The starting design is an antibody Fv set against small ribosomal subunit protein bS6 from a Chloroflexota bacterium.

Target sequence: MRDYELLYIVHPQVDQEGLTAVIEEVKALIESTGGAVHKVEPWGLRRLAYPIQKVREGQYVLMQIGLDPQGVTEVKRGLKLKELIIRHLIVRMNE

Starting design: VH: EVQLVESGGGVVQPGGSLRLSCAASGFTSNVISSHWVRQAPGKGLEWVSVIKKYSGYTYYADSVKGRFSISRDDSKNSLYLQMNSLRTEDTALYYCAKDPMTPTSTGRYRYTNKMVWGQGTTVTVSS VL: QSVLTQPPSASGTPGQRVTISCSGSSSNIGVFYVNWYQQLPGTAPKLLIYSNSNRPSGVPDRFSGSKSGTSASLAISGLQSEDEADYYCAARDISSPWVFGGGTKLTVL

Modelled complex:
């Protein structure tokens, strides 16, 4: 199991209850691959580098996670299917 | 308040093609994904395809992957399903469904799984 | 071969309480909201319950939903003849936008 940072961006208009639900769904996705979530850091509303469909901002969430290398592909696929996630990035952490 | 009307169904031979349309009316700005769901005669509901509003990602059930293509035209407030290489097992009533966020009292939104469905359009694949 | 498992049929008499079960897994019901749909013959599915237990406007309070672990339940109290229909549970899944139960045909005797 290797350590990664996962950054994902949630729709800017989603309320706090909805944001919490997305976070729990992402945790469930990671755990379904045998991975682990070590830390969750909501960063709040921030500007996008590039607008997406009239959306200029999003709610950023950072996670520190553990995944097997094969689990990375499965998590990326599942994140693409999440209704409220407009962008994501997974980067391996430095040791 | 979004209302959905499907069209474009019909009778075709195996190997043929059809294009289904779904016209949406009413308020659609809070829709985050659009779906096709089908129901074969005497059978249950089967999800077919989705197109997500913001990412543009499309995804298909394995039974239709490579044969069906979902698309949208925002200027016409319309959703489409291009169906190619049709098989007899594709015979079904095809529903358009849209997944909106629900407004809250604070002027923000919450995702609550309140899908809106059309009445369906019938596709029959037979020789 | 539905992803969610429902009994194929259920029955009751007017005034009775009937429950319809929906069994899933940790990849769907265990972590996602459950919806219930009512389908009268020849009509589109109608949303009956959303987000596990909420009723849309116009759905009588004799319909209730609940979720425990990887299972969900629809209860209909005070059964009426117009409740005769097919009932479907639905949920999101980690690997699919929507998965459905096979449906339960409710007969009012």
């Amino acid at each position: 199991m290797r350590d990664y940072e996962l950054l994902y961006i949630v729709h800017p208009q989603v309320d706090q209850e909805g944001l919490t639900a997305v976070i729990e769904e992402v945790k469930a996705l990671i755990e379904s691959t045998g991975g682990a979530v070590h830390k969750v850091e909501p960063w709040g509303l921030r500007r996008l580098a590039y607008p997406i469909q009239k959306v200029r901002e999003g709610q950023y969430v950072l996670m520190q996670i553990g995944l097997d290398p094969q689990g990375v592909t499965e998590v990326k696929r599942g994140l693409k299917l999440k209704e409220l996630i407009i962008r994501h990035l997974i980067v391996r952490m430095n040791e | 308040e979004v209302q959905l009307v499907e069209s474009g169904g019909g009778v075709v031979q195996p190997g043929g093609s059809l294009r289904l349309s779904c016209a949406a009316s009413g308020f659609t700005s809070n829709v985050i994904s659009s779906h096709w769901v089908r129901q074969a005669p005497g059978k249950g509901l089967e999800w077919v395809s989705v197109i997500k509003k913001y990412s543009g990602y499309t995804y298909y059930a394995d039974s239709v992957k490579g044969r069906f293509s979902i698309s949208r035209d925002d200027s016409k407030n319309s959703l489409y399903l291009q169906m190619n290489s049709l098989r007899t097992e594709d015979t079904a009533l095809y529903y358009c469904a849209k997944d909106p966020m629900t407004p809250t009292s604070t002027g923000r939104y919450r995702y609550t799984n309140k899908m809106v469905w059309g009445q369906g359009t019938t596709v029959t694949v037979s020789s | 071969q539905s992803v969610l498992t429902q009994p194929p049929s259920a029955s009751g008499t007017p005034g009775q309480r009937v429950t319809i079960s929906c069994s899933g897994s940790s990849s769907n019901i265990g972590v996602f909201y459950v919806n219930w749909y009512q389908q009268l013959p020849g009509t589109a599915p109608k949303l009956l319950i959303y987000s596990n237990s909420n009723r849309p406007s116009g759905v009588p309070d004799r319909f209730s939903g609940s979720k425990s672990g990887t299972s969900a339940s629809l209860a209909i109290s005070g059964l009426q003849s117009e409740d005769e229909a097919d009932y479907y549970c639905a949920a999101r899944d980690i690997s699919s936008p929507w998965v459905f139960g096979g449906g339960t045909k409710l007969t009012v005797l």

All structures and binding effects here come from a computer model, not from measurement. Numbering is sequential along each chain rather than by an antibody scheme. Binder residues are marked VH or VL, and the rest belong to the target.

CDR-H3 lies along the target loop from His11 to Asp15, with VH Arg110 forming salt bridges to Asp15 and Glu17. In CDR-H2, VH Tyr54 reaches His11 and VH Lys52 hydrogen-bonds to the backbone of Lys80 and Lys82. Glu83 takes a hydrogen bond from VH Ser33 but also lies near the like-charged VH Asp99. VL meets the helix bearing Glu25, Ala28 and Leu29.

Problem: Is VH Y109N something I'd regret ordering, binding-wise?

Solution: Probably; predicted binding gets far worse. This CDR-H3 tyrosine rests against Gln13 while its backbone hydrogen-bonds to the backbone of Gln13 and Asp15. The variant cannot be placed reliably on the target, so its contacts are unknown. The starting design stays.

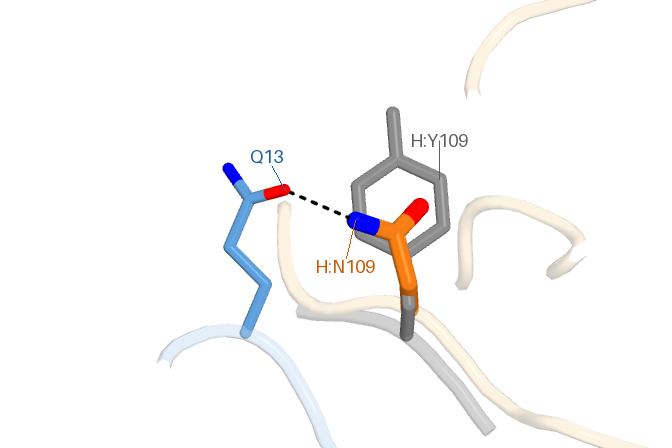
VH Y109N near Gln13, with the old side chain in gray, the new one in orange and the target in blue. The close-ups each come from a single predicted structure, whose polar contacts are dashed; the text counts only contacts that most of the models share.

Problem: Would a variant with both VH M101W and VL F32D be a stronger or a weaker candidate for binding?

Solution: Weaker, the model suggests. VH Met101 in CDR-H3 lies against His11 and Leu84, and VL Phe32 in CDR-L1 against Lys82. With no trustworthy structure and both substitutions made together, neither can be singled out. Both are dropped.

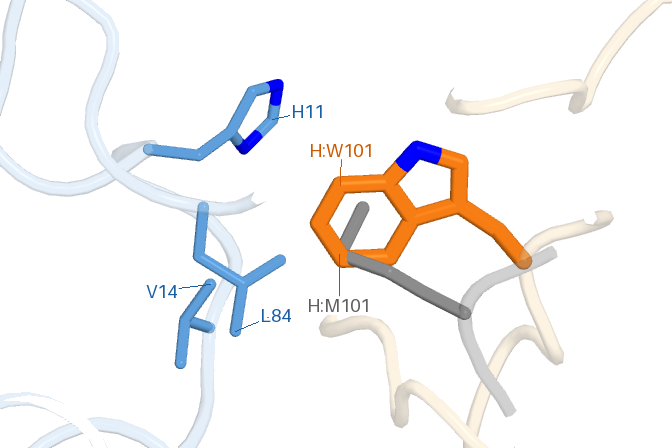
VH M101W with target His11, Val14 and Leu84.

Problem: I hope you don't mind my asking, but does VH Y111H reduce how well the binder holds on?

Solution: No, the predicted hold becomes firmer. Histidine sits against Glu83 and Leu84, just as this CDR-H3 tyrosine does. A smaller, polar ring may suit the acidic neighbor, though the contacts do not explain the gain. The substitution is carried forward.

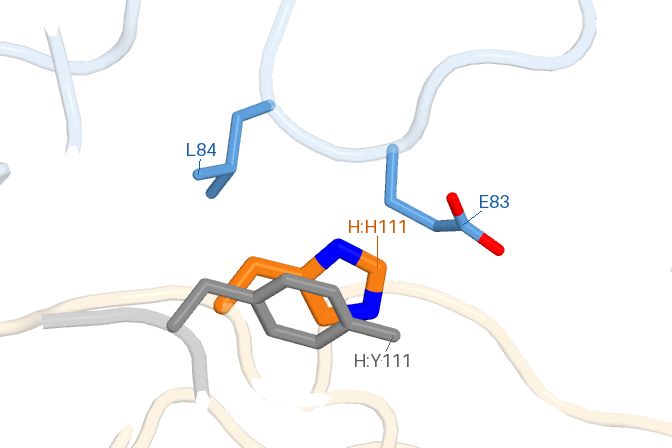
VH Y111H with target Glu83 and Leu84.

Problem: With VH His111 in place, would I regret ordering VH Y109N?

Solution: Probably; computed binding is worse than for the best design so far. The backbone bonds to Gln13 and Asp15 survive, but packing against Gln13 gives way to a hydrogen bond with it. That polar contact seems a poor trade for the surface the ring covers, and tyrosine stays.

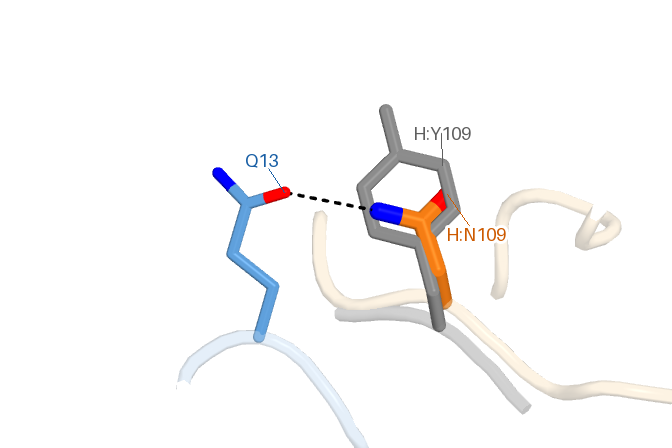
VH Y109N beside target Gln13.

Problem: Would the VH Y54N variant be a stronger or a weaker candidate?

Solution: Weaker, by prediction. The CDR-H2 tyrosine hydrogen-bonds to His11 and nestles among His11, Gln53, Val55 and Ile86. Asparagine offers only a backbone hydrogen bond to Gln53, and VH Lys52 loses contact with Leu81. The short amide probably leaves this partly hydrophobic patch unfilled, and it is not kept.

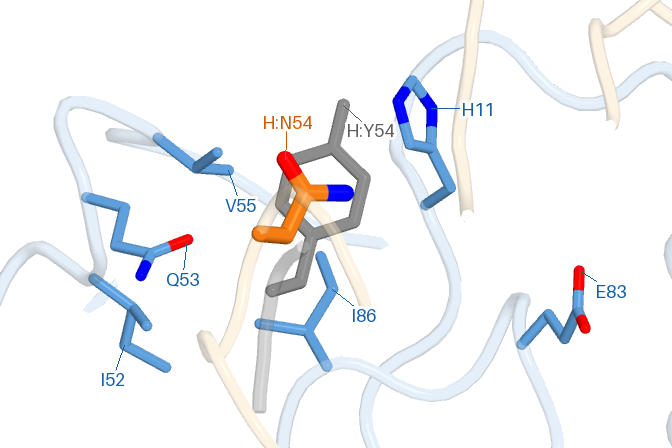
VH Y54N with target His11, Ile52, Gln53, Val55, Glu83 and Ile86.

Problem: May I ask whether VL F32Q loosens the binder's hold?

Solution: No, the modelled hold becomes firmer. In the best design so far, this phenylalanine only grazes Lys82. Glutamine lightly brushes Glu25 and Lys82, while VH Lys52 comes away from Leu81. A neutral polar group may suit these charged surroundings better than an underused aromatic ring. Glutamine is kept.

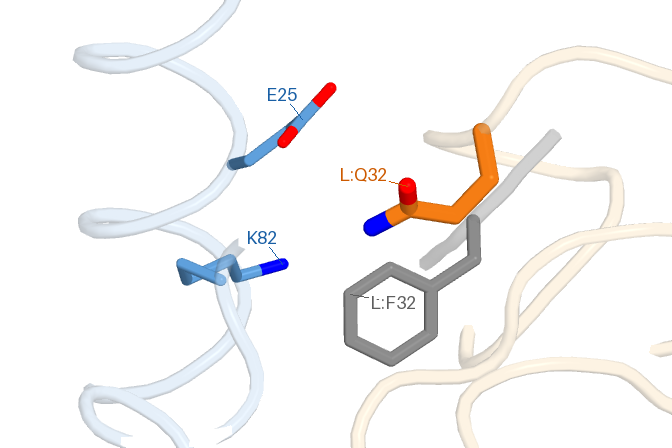
VL F32Q with target Glu25 and Lys82.

Problem: Is VH Y109F an order I'd regret?

Solution: Not really; predicted binding is about the same. Phenylalanine preserves the backbone bonds to Gln13 and Asp15 and still leans on Gln13. The hydroxyl thus looks dispensable, which suggests that asparagine's shortcoming is a lack of nonpolar bulk. With no gain, tyrosine stays.

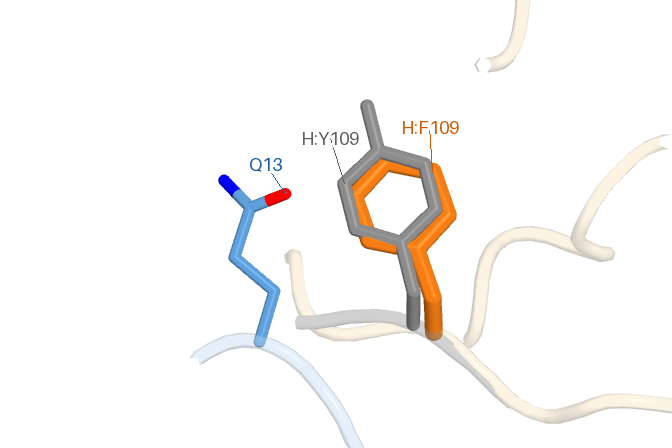
VH Y109F beside target Gln13.

Problem: Would VH Y54R make a stronger or a weaker candidate?

Solution: Neither; it seems equivalent in the model. Arginine keeps the hydrogen bond to His11 and lies against His11, Pro12 and Ile86, giving up Gln53 and Val55. Elsewhere, VH Lys52 gains a hydrogen bond to the Ile85 backbone and VH Met101 leaves Leu84. Unlike asparagine, arginine apparently has the reach to stand in for tyrosine, but it is not adopted.

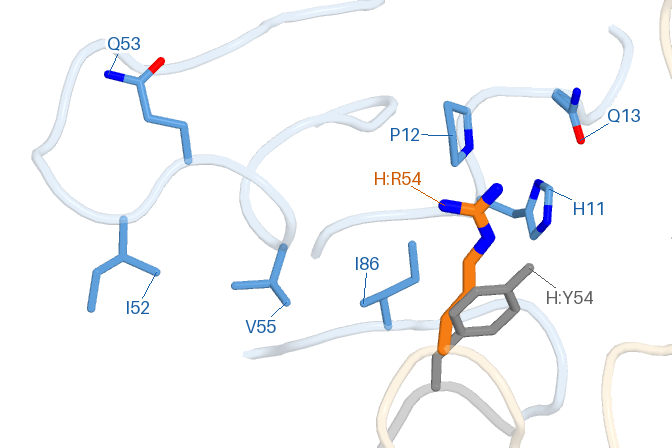
VH Y54R among target residues including His11, Pro12, Gln53, Val55 and Ile86.

Problem: If you don't mind the question, does VL S96K reduce the hold?

Solution: No, the predicted hold is essentially unaffected. Serine and lysine alike only skim Leu81 from this CDR-L3 position, so the added charge has no evident partner. VL Ile94 loses its contact with Leu29. Serine remains.

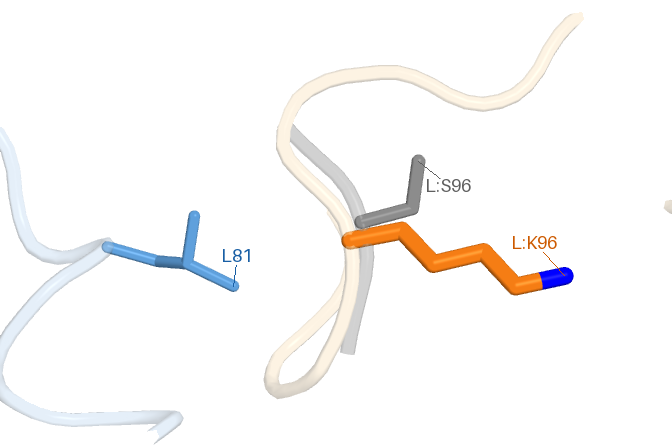
VL S96K near target Leu81.

Problem: Would I regret ordering VL I94F?

Solution: No, it improves predicted binding. From CDR-L3, isoleucine meets only Leu29, whereas phenylalanine spreads across Ala28, Leu29 and Ser32. VL Gln32 also gains a hydrogen bond to Lys82. The target's small alanine and serine side chains plausibly leave room for a flat ring on the helix. This variant becomes the best design so far.

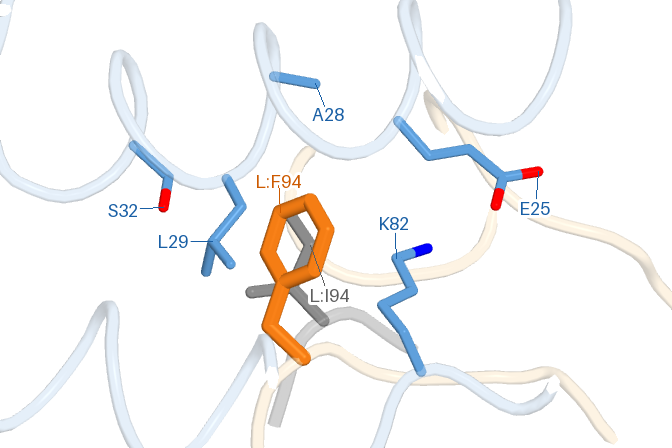
VL I94F with target Glu25, Ala28, Leu29, Ser32 and Lys82.

Problem: Is the VH Y59F variant a stronger or a weaker candidate?

Solution: Neither; it is computed to be about equal. The CDR-H2 ring stays against Arg77 and Leu81 and adds Lys80. VH Lys52 gains a hydrogen bond to the Leu81 backbone and a salt bridge to Glu83, and VL Ser95 a backbone hydrogen bond to Arg77, while VH Tyr57 loses Leu81. The new contacts bring no net benefit, so tyrosine stays.

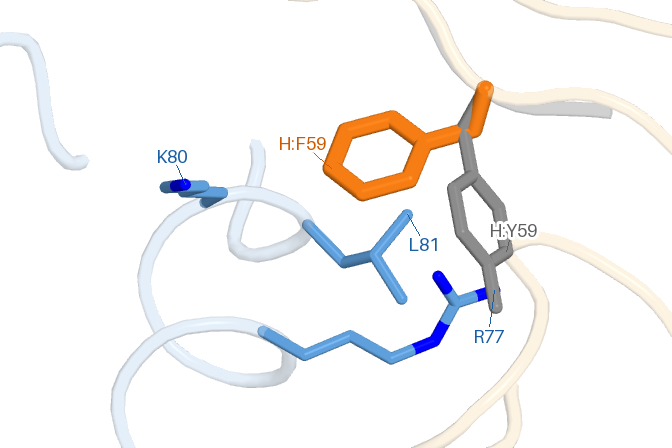
VH Y59F with target Arg77, Lys80 and Leu81.

Problem: Forgive my asking, but does VH K53R weaken the hold?

Solution: No, the modelled hold is much the same. Either residue makes only glancing contact with Gln53 from CDR-H2, so this step seems merely to exchange positive side chains at the rim of the interface. Lysine is retained.

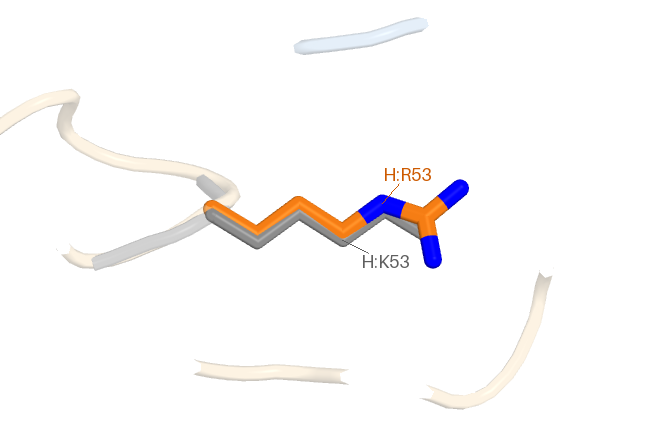
VH K53R, with no target residue close enough to be drawn.

Problem: Is VH R108E something I'd regret ordering?

Solution: Probably; predicted binding gets far worse. In the best design so far, this CDR-H3 arginine hydrogen-bonds to the Pro12 backbone and lies against Asp15. Glutamate loses the hydrogen bond and remains against Asp15, where its negative charge is likely repelled. Arginine stays.

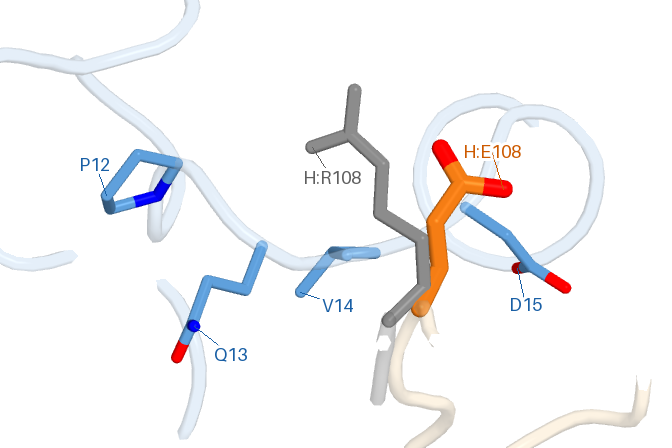
VH R108E with target Pro12, Gln13, Val14 and Asp15.

Problem: Now that VL Phe94 is present, would VL S96K give a stronger or a weaker candidate?

Solution: Neither; the prediction is again about level. Both side chains still scarcely reach Leu81, suggesting that this position contributes little. The substitution is left out.

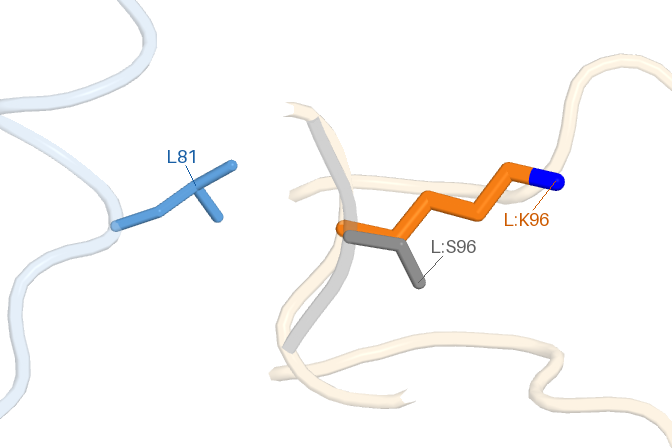
VL S96K beside target Leu81.

Problem: I hope you don't mind my asking, but do VH D99L and VH Y109I together reduce the hold?

Solution: No, the predicted hold becomes firmer. Both lie in CDR-H3. Leucine removes a negative charge near Glu83 and hardly touches that residue. Isoleucine keeps the backbone bonds to Gln13 and Asp15 and packs against Val14 as well as Gln13. Glu83 gains a hydrogen bond from VH Thr112 and contact with VH Ser33, while VH His111 leaves Glu83 and Leu84, and VH Met101 leaves Leu84. Relief of repulsion, broader packing or both could be responsible, as neither substitution is tested alone. Both are carried forward.

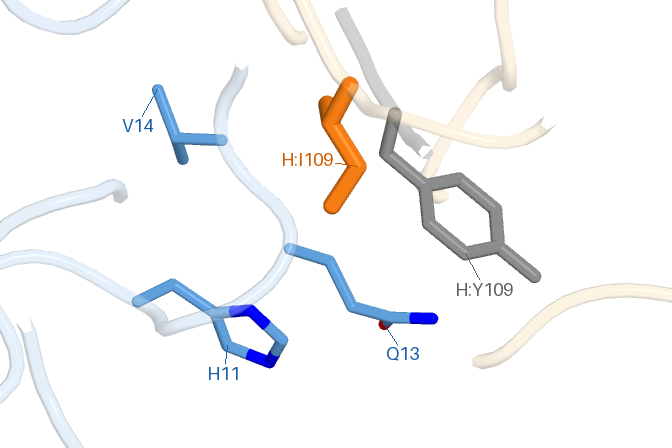
VH Y109I with target His11, Gln13 and Val14.

Problem: Would I regret ordering VL F94W, binding-wise?

Solution: Probably; computed binding gets worse. Tryptophan keeps Ala28 and Leu29 but trades Ser32 for Lys82. VH Leu99 now presses against Glu83, which loses its hydrogen bond from VH Thr112. The larger ring may fit the helix less well and shift the interface, so phenylalanine stays.

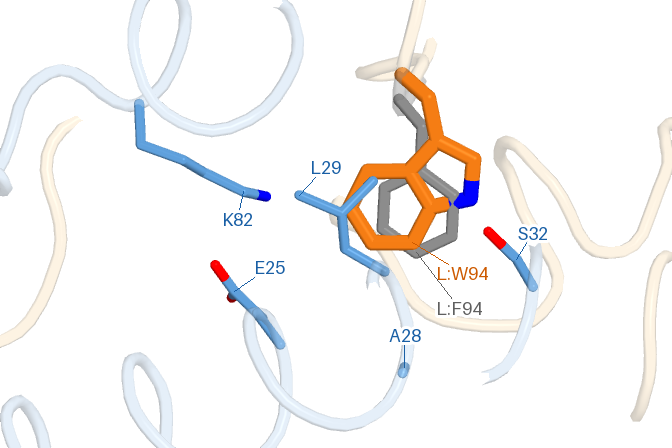
VL F94W with target Glu25, Ala28, Leu29, Ser32 and Lys82.

The best design overall carries VH D99L, Y109I and Y111H with VL F32Q and I94F. It is predicted to bind far better than the start, and its interface is modelled with confidence.

Final design: VH: EVQLVESGGGVVQPGGSLRLSCAASGFTSNVISSHWVRQAPGKGLEWVSVIKKYSGYTYYADSVKGRFSISRDDSKNSLYLQMNSLRTEDTALYYCAKLPMTPTSTGRIRHTNKMVWGQGTTVTVSS VL: QSVLTQPPSASGTPGQRVTISCSGSSSNIGVQYVNWYQQLPGTAPKLLIYSNSNRPSGVPDRFSGSKSGTSASLAISGLQSEDEADYYCAARDFSSPWVFGGGTKLTVL

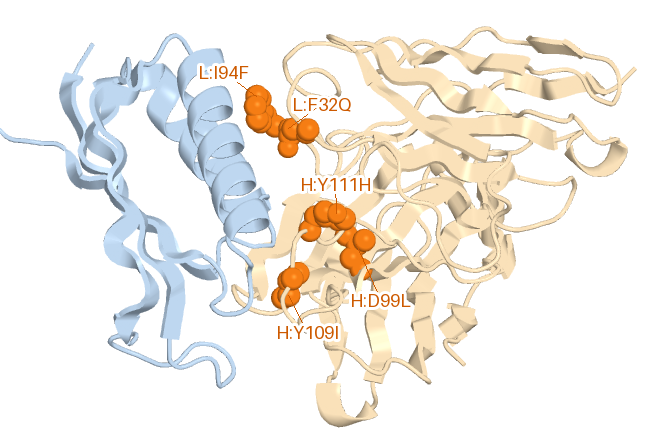
The whole final complex, with the target in pale blue, the binder in pale orange and side chains that differ from the start as orange spheres.

Along the target loop from His11 to Asp15, the predictions favor backbone pairing through VH position 109, with an aromatic or hydrophobic side chain there rather than asparagine. Arginines on either side face an acidic patch: VH Arg108 is strongly preferred to glutamate, and VH Arg110, never varied, keeps its salt bridges. VH position 54 appears to need a side chain long enough to hydrogen-bond to His11 and reach Ile86, as tyrosine and arginine do.

Around Glu83, the favored design offers hydrogen bonds from VH Ser33 and VH Thr112 and has no acid at VH position 99, though that change is favored only as part of a pair. Histidine is preferred to tyrosine at VH position 111. On the helix at Ala28, Leu29 and Ser32, phenylalanine at VL position 94 does better than isoleucine or tryptophan, and glutamine does better than phenylalanine at nearby VL position 32. The substitutions tried at VH positions 53 and 59 and VL position 96 make little difference. The predictions argue against negative charge beside Asp15, short polar side chains at VH positions 54 and 109, and an oversized ring on the helix.